# Mutating a nanobody against a bacterial ankyrin repeat protein

The target, a bacterial ankyrin repeat protein: MAQENPYLLHILIRNLNQDNLEGSLEKIRKLLEKSPNCVNRQDETGNTPLHYLAGLQPHKPGPRITVFASPVKTRRGVHPDDLQNLASELITTHGADPNLKNKTGLLPVDLLSSDSVEFNKILSSPPNSPPRSPISASA

The starting nanobody: EVQLVESGGGLVQAGGSLGLSCSASGLDYPFILMGWYRQAPGKQREFVARILINGRTEYADTVKGRFTISRDNAKNTVYLQMNSLKPEDTAVYYCSSEDFDFLTYWGQGTLVTVSS

A model of the two together, with the target as the first chain:
Amino acid sequence: MAQENPYLLHILIRNLNQDNLEGSLEKIRKLLEKSPNCVNRQDETGNTPLHYLAGLQPHKPGPRITVFASPVKTRRGVHPDDLQNLASELITTHGADPNLKNKTGLLPVDLLSSDSVEFNKILSSPPNSPPRSPISASA
Amino acid sequence: EVQLVESGGGLVQAGGSLGLSCSASGLDYPFILMGWYRQAPGKQREFVARILINGRTEYADTVKGRFTISRDNAKNTVYLQMNSLKPEDTAVYYCSSEDFDFLTYWGQGTLVTVSS
């Protein structure tokens, strides 16, 4: 069952859309609780889950679409804020490493246009930022 | 279907310049990256240059300072300006691209011959 699908996290992220987002986030969080090592696993292309998440950014419409009040097509239909929130959660809560290169030599941040300012900041953070001191008066 | 078509190859004297272009069709949005590789007779294909969607460029050491890569995302076209050409630059030049499904596409190649 779980052993036969070592790339389930990659698949869940790659298949995100707005209709399945809430359910997929629940599956992602349960998967990472059970199998936390999958968060940095590299598939046959060397991609981590963060690579697939960065690759979901909205596509700009082509110039041939002349306007009715139709919705603008996006690559996957997921709002950028939701992609950014998931990326931040993967990094800060689950230890995703944004500095792993795929087999083409690309980081997850290399998949973003320069227009994605906040997403670029999230994916450009060093993975070894000084940890916040765990100074807890209540242990 | 995604198709890459190179143009601009030909014969040029050493020290001269040549511009290559590669136009892509079949995709409504830009590629993650576009680039150029080359293969001289009897040698393995080697990296020349690439340009990412964010504009960042990378070059092989053997062409730095002589070659310039650029792209026009609206036209899905990549360009390679080759200056100060040397006989060792003689090769078939291949356009490449990678889409957001991480699929790689190749052109058929265009021959560049640099005579001494």
């Amino acid at each position: 069952m779980a052993q036969e699908n070592p790339y389930l996290l990659h698949i869940l992220i790659r298949n995100l859309n707005q209709d399945n987002l809430e359910g997929s986030l629940e599956k992602i969080r349960k998967l990472l609780e059970k199998s936390p090592n999958c968060v940095n696993r590299q598939d046959e292309t060397g991609n981590t889950p963060l690579h697939y998440l960065a690759g979901l950014q909205p596509h700009k419409p082509g110039p041939r679409i002349t306007v009715f009040a139709s919705p603008v097509k996006t690559r996957r239909g997921v709002h950028p804020d939701d992609l950014q929130n998931l990326a931040s959660e993967l990094i800060t809560t689950h230890g995703a490493d944004p500095n792993l290169k795929n087999k083409t030599g690309l980081l997850p941040v290399d998949l973003l246009s320069s227009d994605s300012v906040e997403f670029n900041k999230i994916l450009s953070s060093p993975p070894n930022s000084p940890p916040r001191s765990p100074i807890s008066a209540s242990a | 279907e995604v198709q890459l078509v190179e143009s601009g190859g030909g014969l040029v004297q050493a020290g001269g310049s040549l511009g290559l272009s590669c136009s892509a069709s079949g995709l409504d949005y830009p590629f993650i990256l576009m680039g150029w590789y080359r293969q001289a007779p009897g040698k393995q294909r080697e990296f020349v240059a690439r340009i990412l969607i964010n504009g960042r460029t990378e070059y092989a050491d053997t062409v730095k300072g002589r070659f310039t890569i650029s792209r026009d995302n609206a036209k899905n076209t990549v360009y390679l300006q080759m200056n100060s050409l040397k006989p060792e630059d003689t090769a078939v030049y291949y356009c490449s691209s990678e889409d957001f499904d991480f699929l790689t596409y190749w052109g058929q190649g265009t021959l560049v011959t640099v005579s001494s």

Numbering runs sequentially along each chain, without an antibody scheme. All structures and outcomes were computed predictions of the interface, not measurements.

The site combined helices and loops. The nanobody's CDR1 met target His59 and Leu111, its CDR2 lay against target Thr104, Leu106 and Asp110, and its CDR3 reached target Tyr52, Gly55 and Arg75, among others. Each trial mutated the best design so far, the incumbent.

## Trial 1: Leu52Ser and Asn54Ile

One would expect this CDR2 variant to bind far more weakly than the starting design. Leu52 had packed against target Leu106 and Asp110, while Asn54 grazed target Asp110, Leu112 and Ser114. No reliable pose emerged, perhaps because serine offered too little nonpolar surface or branched isoleucine fitted poorly.

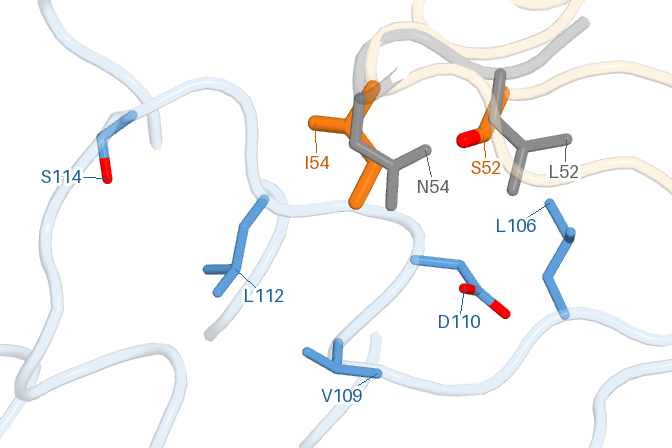
Leu52Ser and Asn54Ile near target Leu106, Asp110 and Leu112, with old side chains gray, new ones orange and target residues blue. These views use one predicted model apiece and draw its polar contacts as dashes; the discussion ignores those that don't recur across predictions.

## Trial 2: Arg56Asn and Phe100Trp

The predicted effect of this pair was strongly unfavorable, with no dependable pose. Neutral asparagine could not reproduce the salt bridge from CDR2 Arg56 to target Asp110. Tryptophan may also have been too bulky where CDR3 Phe100 had nestled against target Gly55, Arg75 and Leu111.

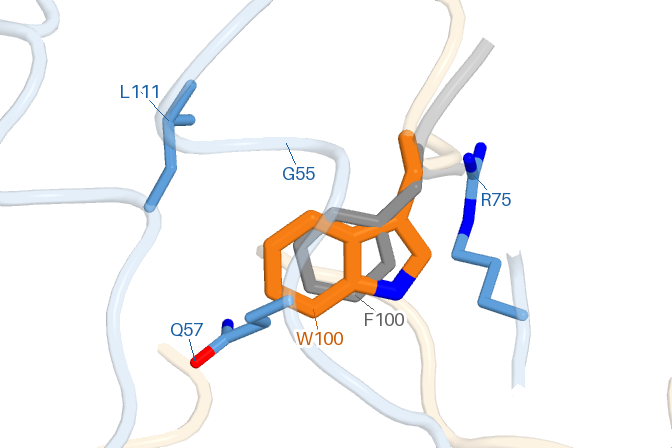
Phe100Trp, overlaid on the earlier pose, near target Gly55, Arg75 and Leu111.

## Trial 3: Phe100Pro

Given Phe100Pro, the variant was expected to fall short of the incumbent. Proline still touched target Gly55 and Arg75, but lost target Leu111 and the backbone hydrogen bond to Arg75. The nanobody shifted, gaining CDR1 contacts with target Val72 and Lys73 while releasing target Thr104 and Leu106. The phenyl ring probably helped anchor the original pose.

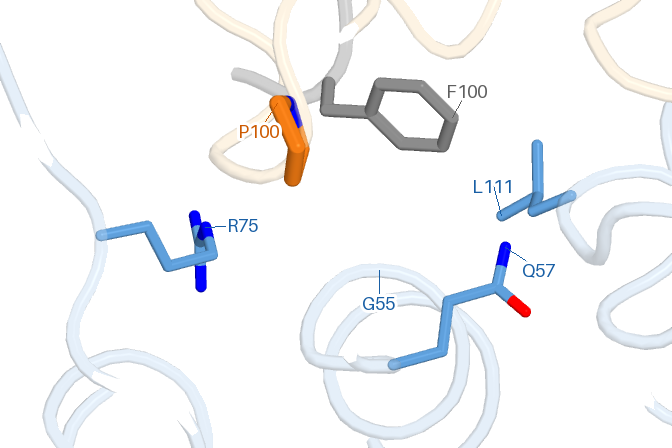
Phe100Pro near target Gly55, Arg75 and Leu111.

## Trial 4: Asn54Lys and Arg56Asn

One would expect much weaker binding from this pair, which could not be placed with confidence. Although lysine supplied a positive charge at position 54, it apparently could not replace the salt bridge between Arg56 and target Asp110.

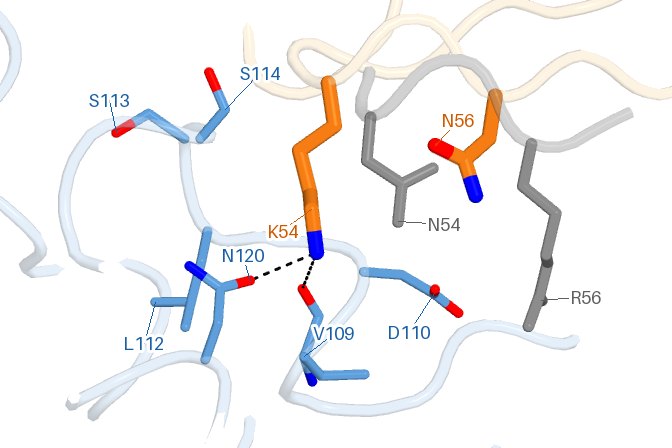
Asn54Lys and Arg56Asn near target Asp110, Leu112 and Ser114.

## Trial 5: Leu52Val and Asn54Gly

The predicted effect was favorable, and this variant became the incumbent. Val52 kept target Asp110 but released target Leu106, while Gly54 skimmed target Leu112 through Ser114. Between them, Ile53 gained packing against target Leu111 and Leu112, suggesting that smaller neighbors let the loop settle closer.

The gain came despite losing Leu33's contact with target Leu106, Phe102's with target His51, and Phe100's hydrogen bond. Neither mutation could be credited alone.

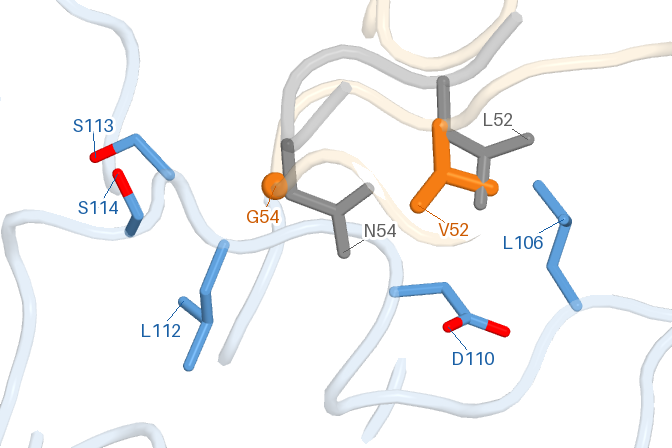
Leu52Val and Asn54Gly near target Leu106, Asp110 and Leu112.

## Trial 6: Val52Arg and Phe102Leu

With these mutations, the variant was expected to fall far below the incumbent, and its pose was uncertain. Arginine may have crowded valine's place against target Asp110 despite its complementary charge. In CDR3, leucine removed the aromatic ring that had rested against target Asn47, Tyr52 and Leu111.

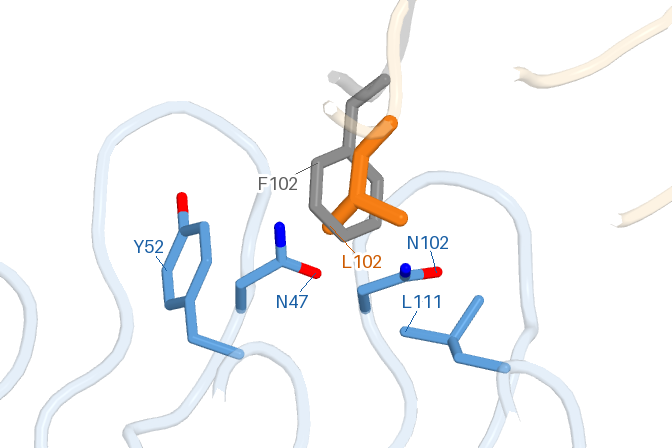
Phe102Leu near target Asn47, Tyr52 and Leu111.

## Trial 7: Arg56Lys

One would expect the Arg56Lys variant to bind far more weakly. It kept the positive charge yet yielded no reliable pose. The salt bridge to target Asp110 therefore seemed to need arginine's longer reach or its flat guanidinium group, which can donate paired hydrogen bonds to a carboxylate.

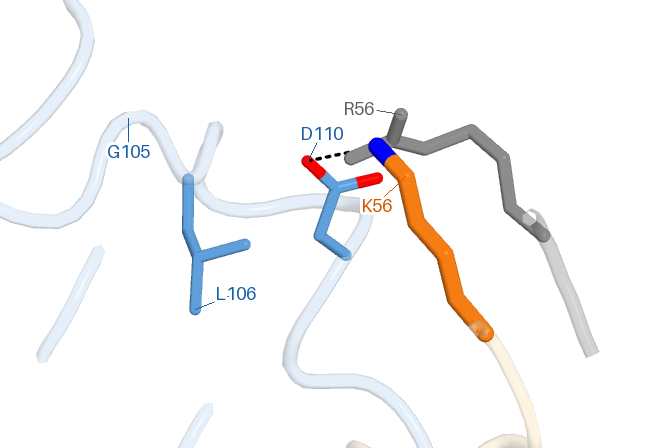
Arg56Lys near target Gly105, Leu106 and Asp110.

## Trial 8: Tyr29Ile and Gly54Val

The computed effect was strongly unfavorable, leaving the placement unresolved. CDR1 Tyr29 had only brushed target His59, Pro61 and Arg75, and Gly54 had lightly touched target Leu112 through Ser114. Such faint contacts explained little, though valine may have strained a loop suited to glycine.

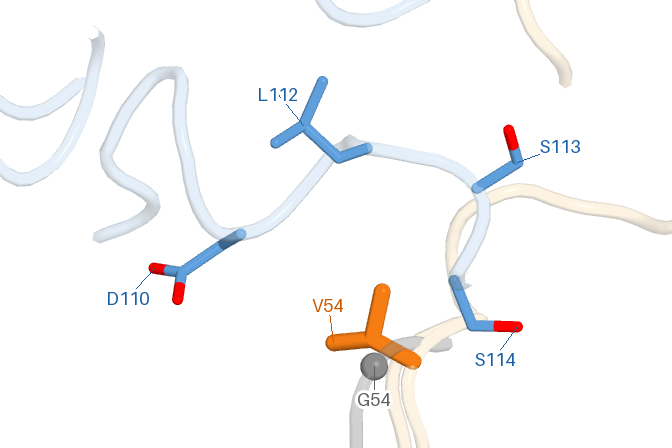
Gly54Val near target Leu112, Ser113 and Ser114.

## Trial 9: Glu98Met

Given Glu98Met in CDR3, the variant was expected to surpass the incumbent, and it was carried forward. Methionine gave up glutamate's hydrogen bond to target Thr104 but still packed against that residue. Shielding a carboxylate from water is costly, so an uncharged side chain may have been worth more here than the bond.

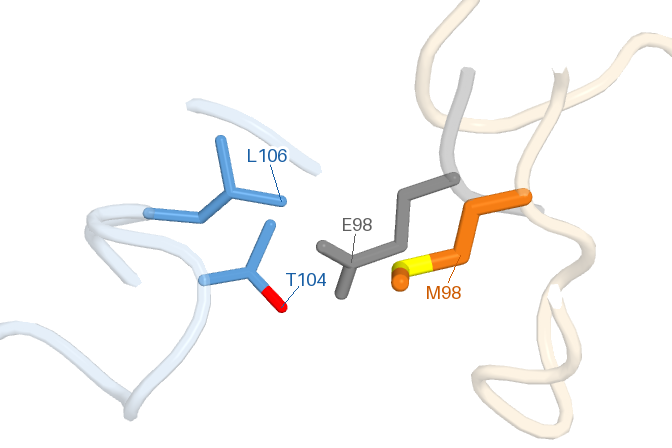
Glu98Met near target Thr104 and Leu106.

## Trial 10: Arg50Met and Phe100Leu

One would expect far weaker binding from this pair, for which no credible pose appeared. Methionine could not donate the hydrogen bond that CDR2 Arg50 had made to the backbone of target Thr104. Leucine offered less surface than Phe100, which by then lay against target Gly55, His59 and Leu111. Either loss could have been responsible.

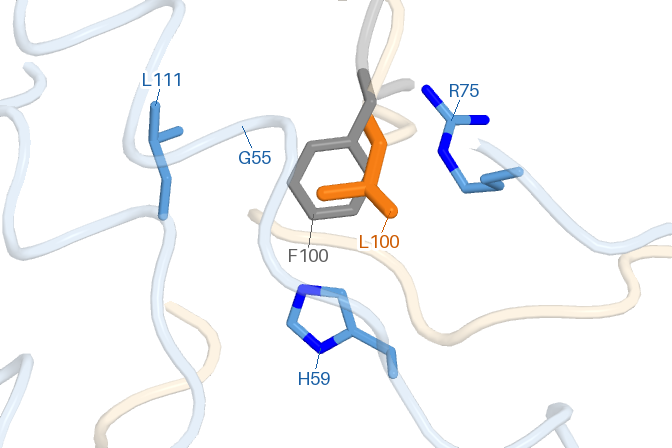
Phe100Leu near target Gly55, His59 and Leu111.

## Trial 11: Leu27Trp

The predicted effect of Leu27Trp was about neutral, so the incumbent stayed. Although the pose shifted, neither side chain at this CDR1 position touched the target consistently, which probably explained why the extra bulk mattered little.

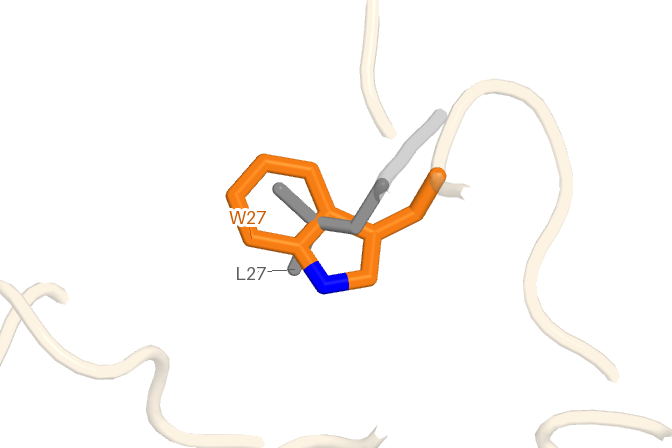
Leu27Trp, with the old nanobody overlaid on the new pose and no target residue close enough to draw.

## Trial 12: Val52Tyr and Ile53Arg

With this pair, the variant was expected to trail the incumbent badly, and no trustworthy pose was found. Tyrosine added bulk where Val52 met target Asp110, while arginine put a charge where Ile53 packed against target Leu111, Leu112 and Ser113. Crowding or a partly buried charge could account for the result.

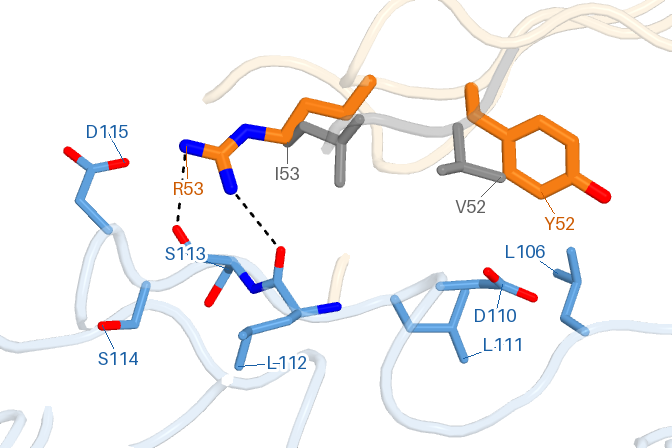
Val52Tyr and Ile53Arg near target Asp110, Leu111, Leu112 and Ser113.

## Trial 13: Pro30Gly and Ile32Ala

One would expect this CDR1 variant to bind more tightly, and it became the incumbent. Gly30 lost proline's faint contact with target His59, and Ala32 merely grazed target Asp110 and Leu111, whereas isoleucine had packed against Leu111.

The gains lay in CDR3. Phe100 recovered its backbone hydrogen bond to target Arg75, Asp101 formed a salt bridge with that same arginine, and Met98 moved from target Thr104 to Leu106. A slimmer, more flexible CDR1 may have let the neighboring loop seat better.

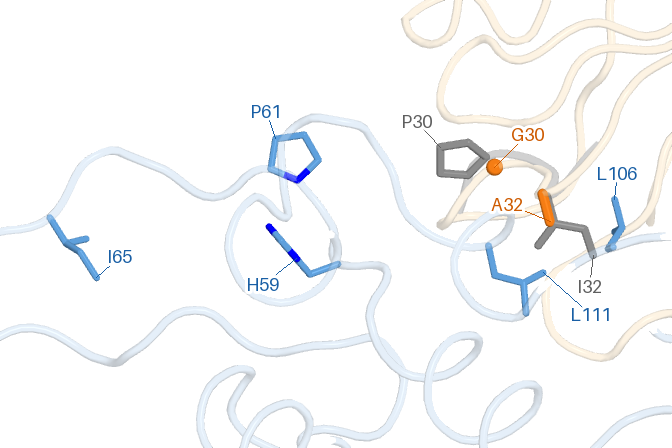
Pro30Gly and Ile32Ala near target His59, Pro61 and Leu111.

## Trial 14: Tyr29Lys and Glu58Arg

The predicted effect was strongly unfavorable. In the incumbent, Tyr29 packed against target Pro58, His59, Lys60 and Arg75. Lysine made no lasting contact, perhaps repelled by that basic patch. Unlike Glu58, CDR2 Arg58 engaged the target, through a salt bridge to Asp110 and a hydrogen bond to the Gly105 backbone. These came in a different pose, however, and did not compensate.

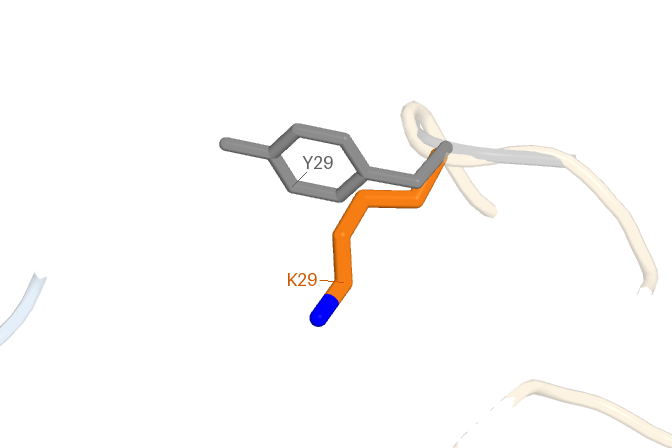
Tyr29Lys, with the old nanobody overlaid on the new pose and no target residue within drawing range.

## Trial 15: Asp28Tyr and Phe100Leu

Given this pair, the variant was expected to fall far short of the incumbent. CDR1 Asp28 had formed a salt bridge with target Lys60, which tyrosine only brushed. Leu100 kept target Pro58 and Arg75 but lost Gly55, Leu111 and the backbone hydrogen bond. Tyr29 also slipped off target Pro58 and Lys60, suggesting that both loops had loosened.

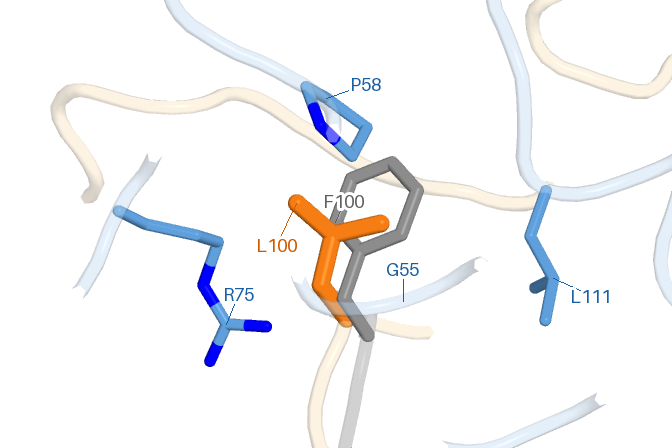
Phe100Leu near target Gly55, Pro58, Arg75 and Leu111.

## Trial 16: Phe100Asn and Asp101Gln

One would expect much weaker binding from this pair. Small, polar Asn100 retained only target Gly55. Neutral Gln101 lost the salt bridge to target Arg75 and just reached target Arg14. Tyr29 released target Arg75 too, so three nanobody residues had lost their hold on that arginine, a likely cause of the decline.

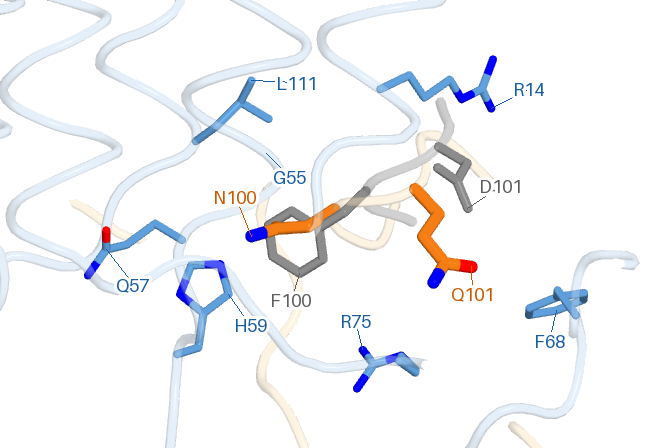
Phe100Asn and Asp101Gln near target Arg14, Gly55, Arg75 and Leu111.

## What this target wants from a binder

The best design came from trial 13 and carried Pro30Gly, Ile32Ala, Leu52Val, Asn54Gly and Glu98Met. Its interface was modelled with confidence, and it was predicted to bind far better than the starting nanobody.

Its sequence: EVQLVESGGGLVQAGGSLGLSCSASGLDYGFALMGWYRQAPGKQREFVARIVIGGRTEYADTVKGRFTISRDNAKNTVYLQMNSLKPEDTAVYYCSSMDFDFLTYWGQGTLVTVSS

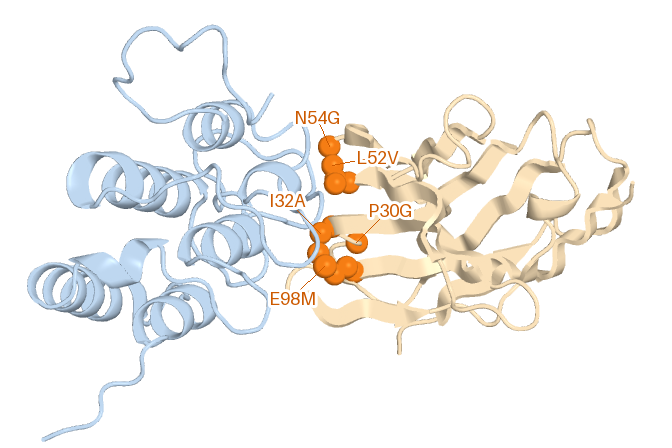
The final complex, with the target pale blue, the nanobody pale orange and the mutated side chains as orange spheres.

The predictions favored phenylalanine at nanobody position 100, spanning target Gly55, Pro58, Arg75 and Leu111. Aromatic Tyr29 covered target Pro58 through Lys60, and Phe102 lay against target Asn47, His51, Tyr52 and Leu111. Among polar contacts, the favored design paired Arg56 with target Asp110, Asp101 with target Arg75, Asp28 with target Lys60, and Arg50 with the target Thr104 backbone.

Around these anchors, the predictions favored nonpolar side chains: Val52 against target Asp110, Ile53 against target Leu112 and Ser113, and Leu33 and Met98 against target Leu106. Small residues at nanobody positions 30, 32 and 54 accompanied improvements.

The clearest changes to avoid, each tested alone, were lysine at position 56 and proline at 100. The predictions also disfavored bulk at 52 or 54, positive charge at 29 or 53, and removal of the other rings and polar anchors, although that evidence came from paired mutations.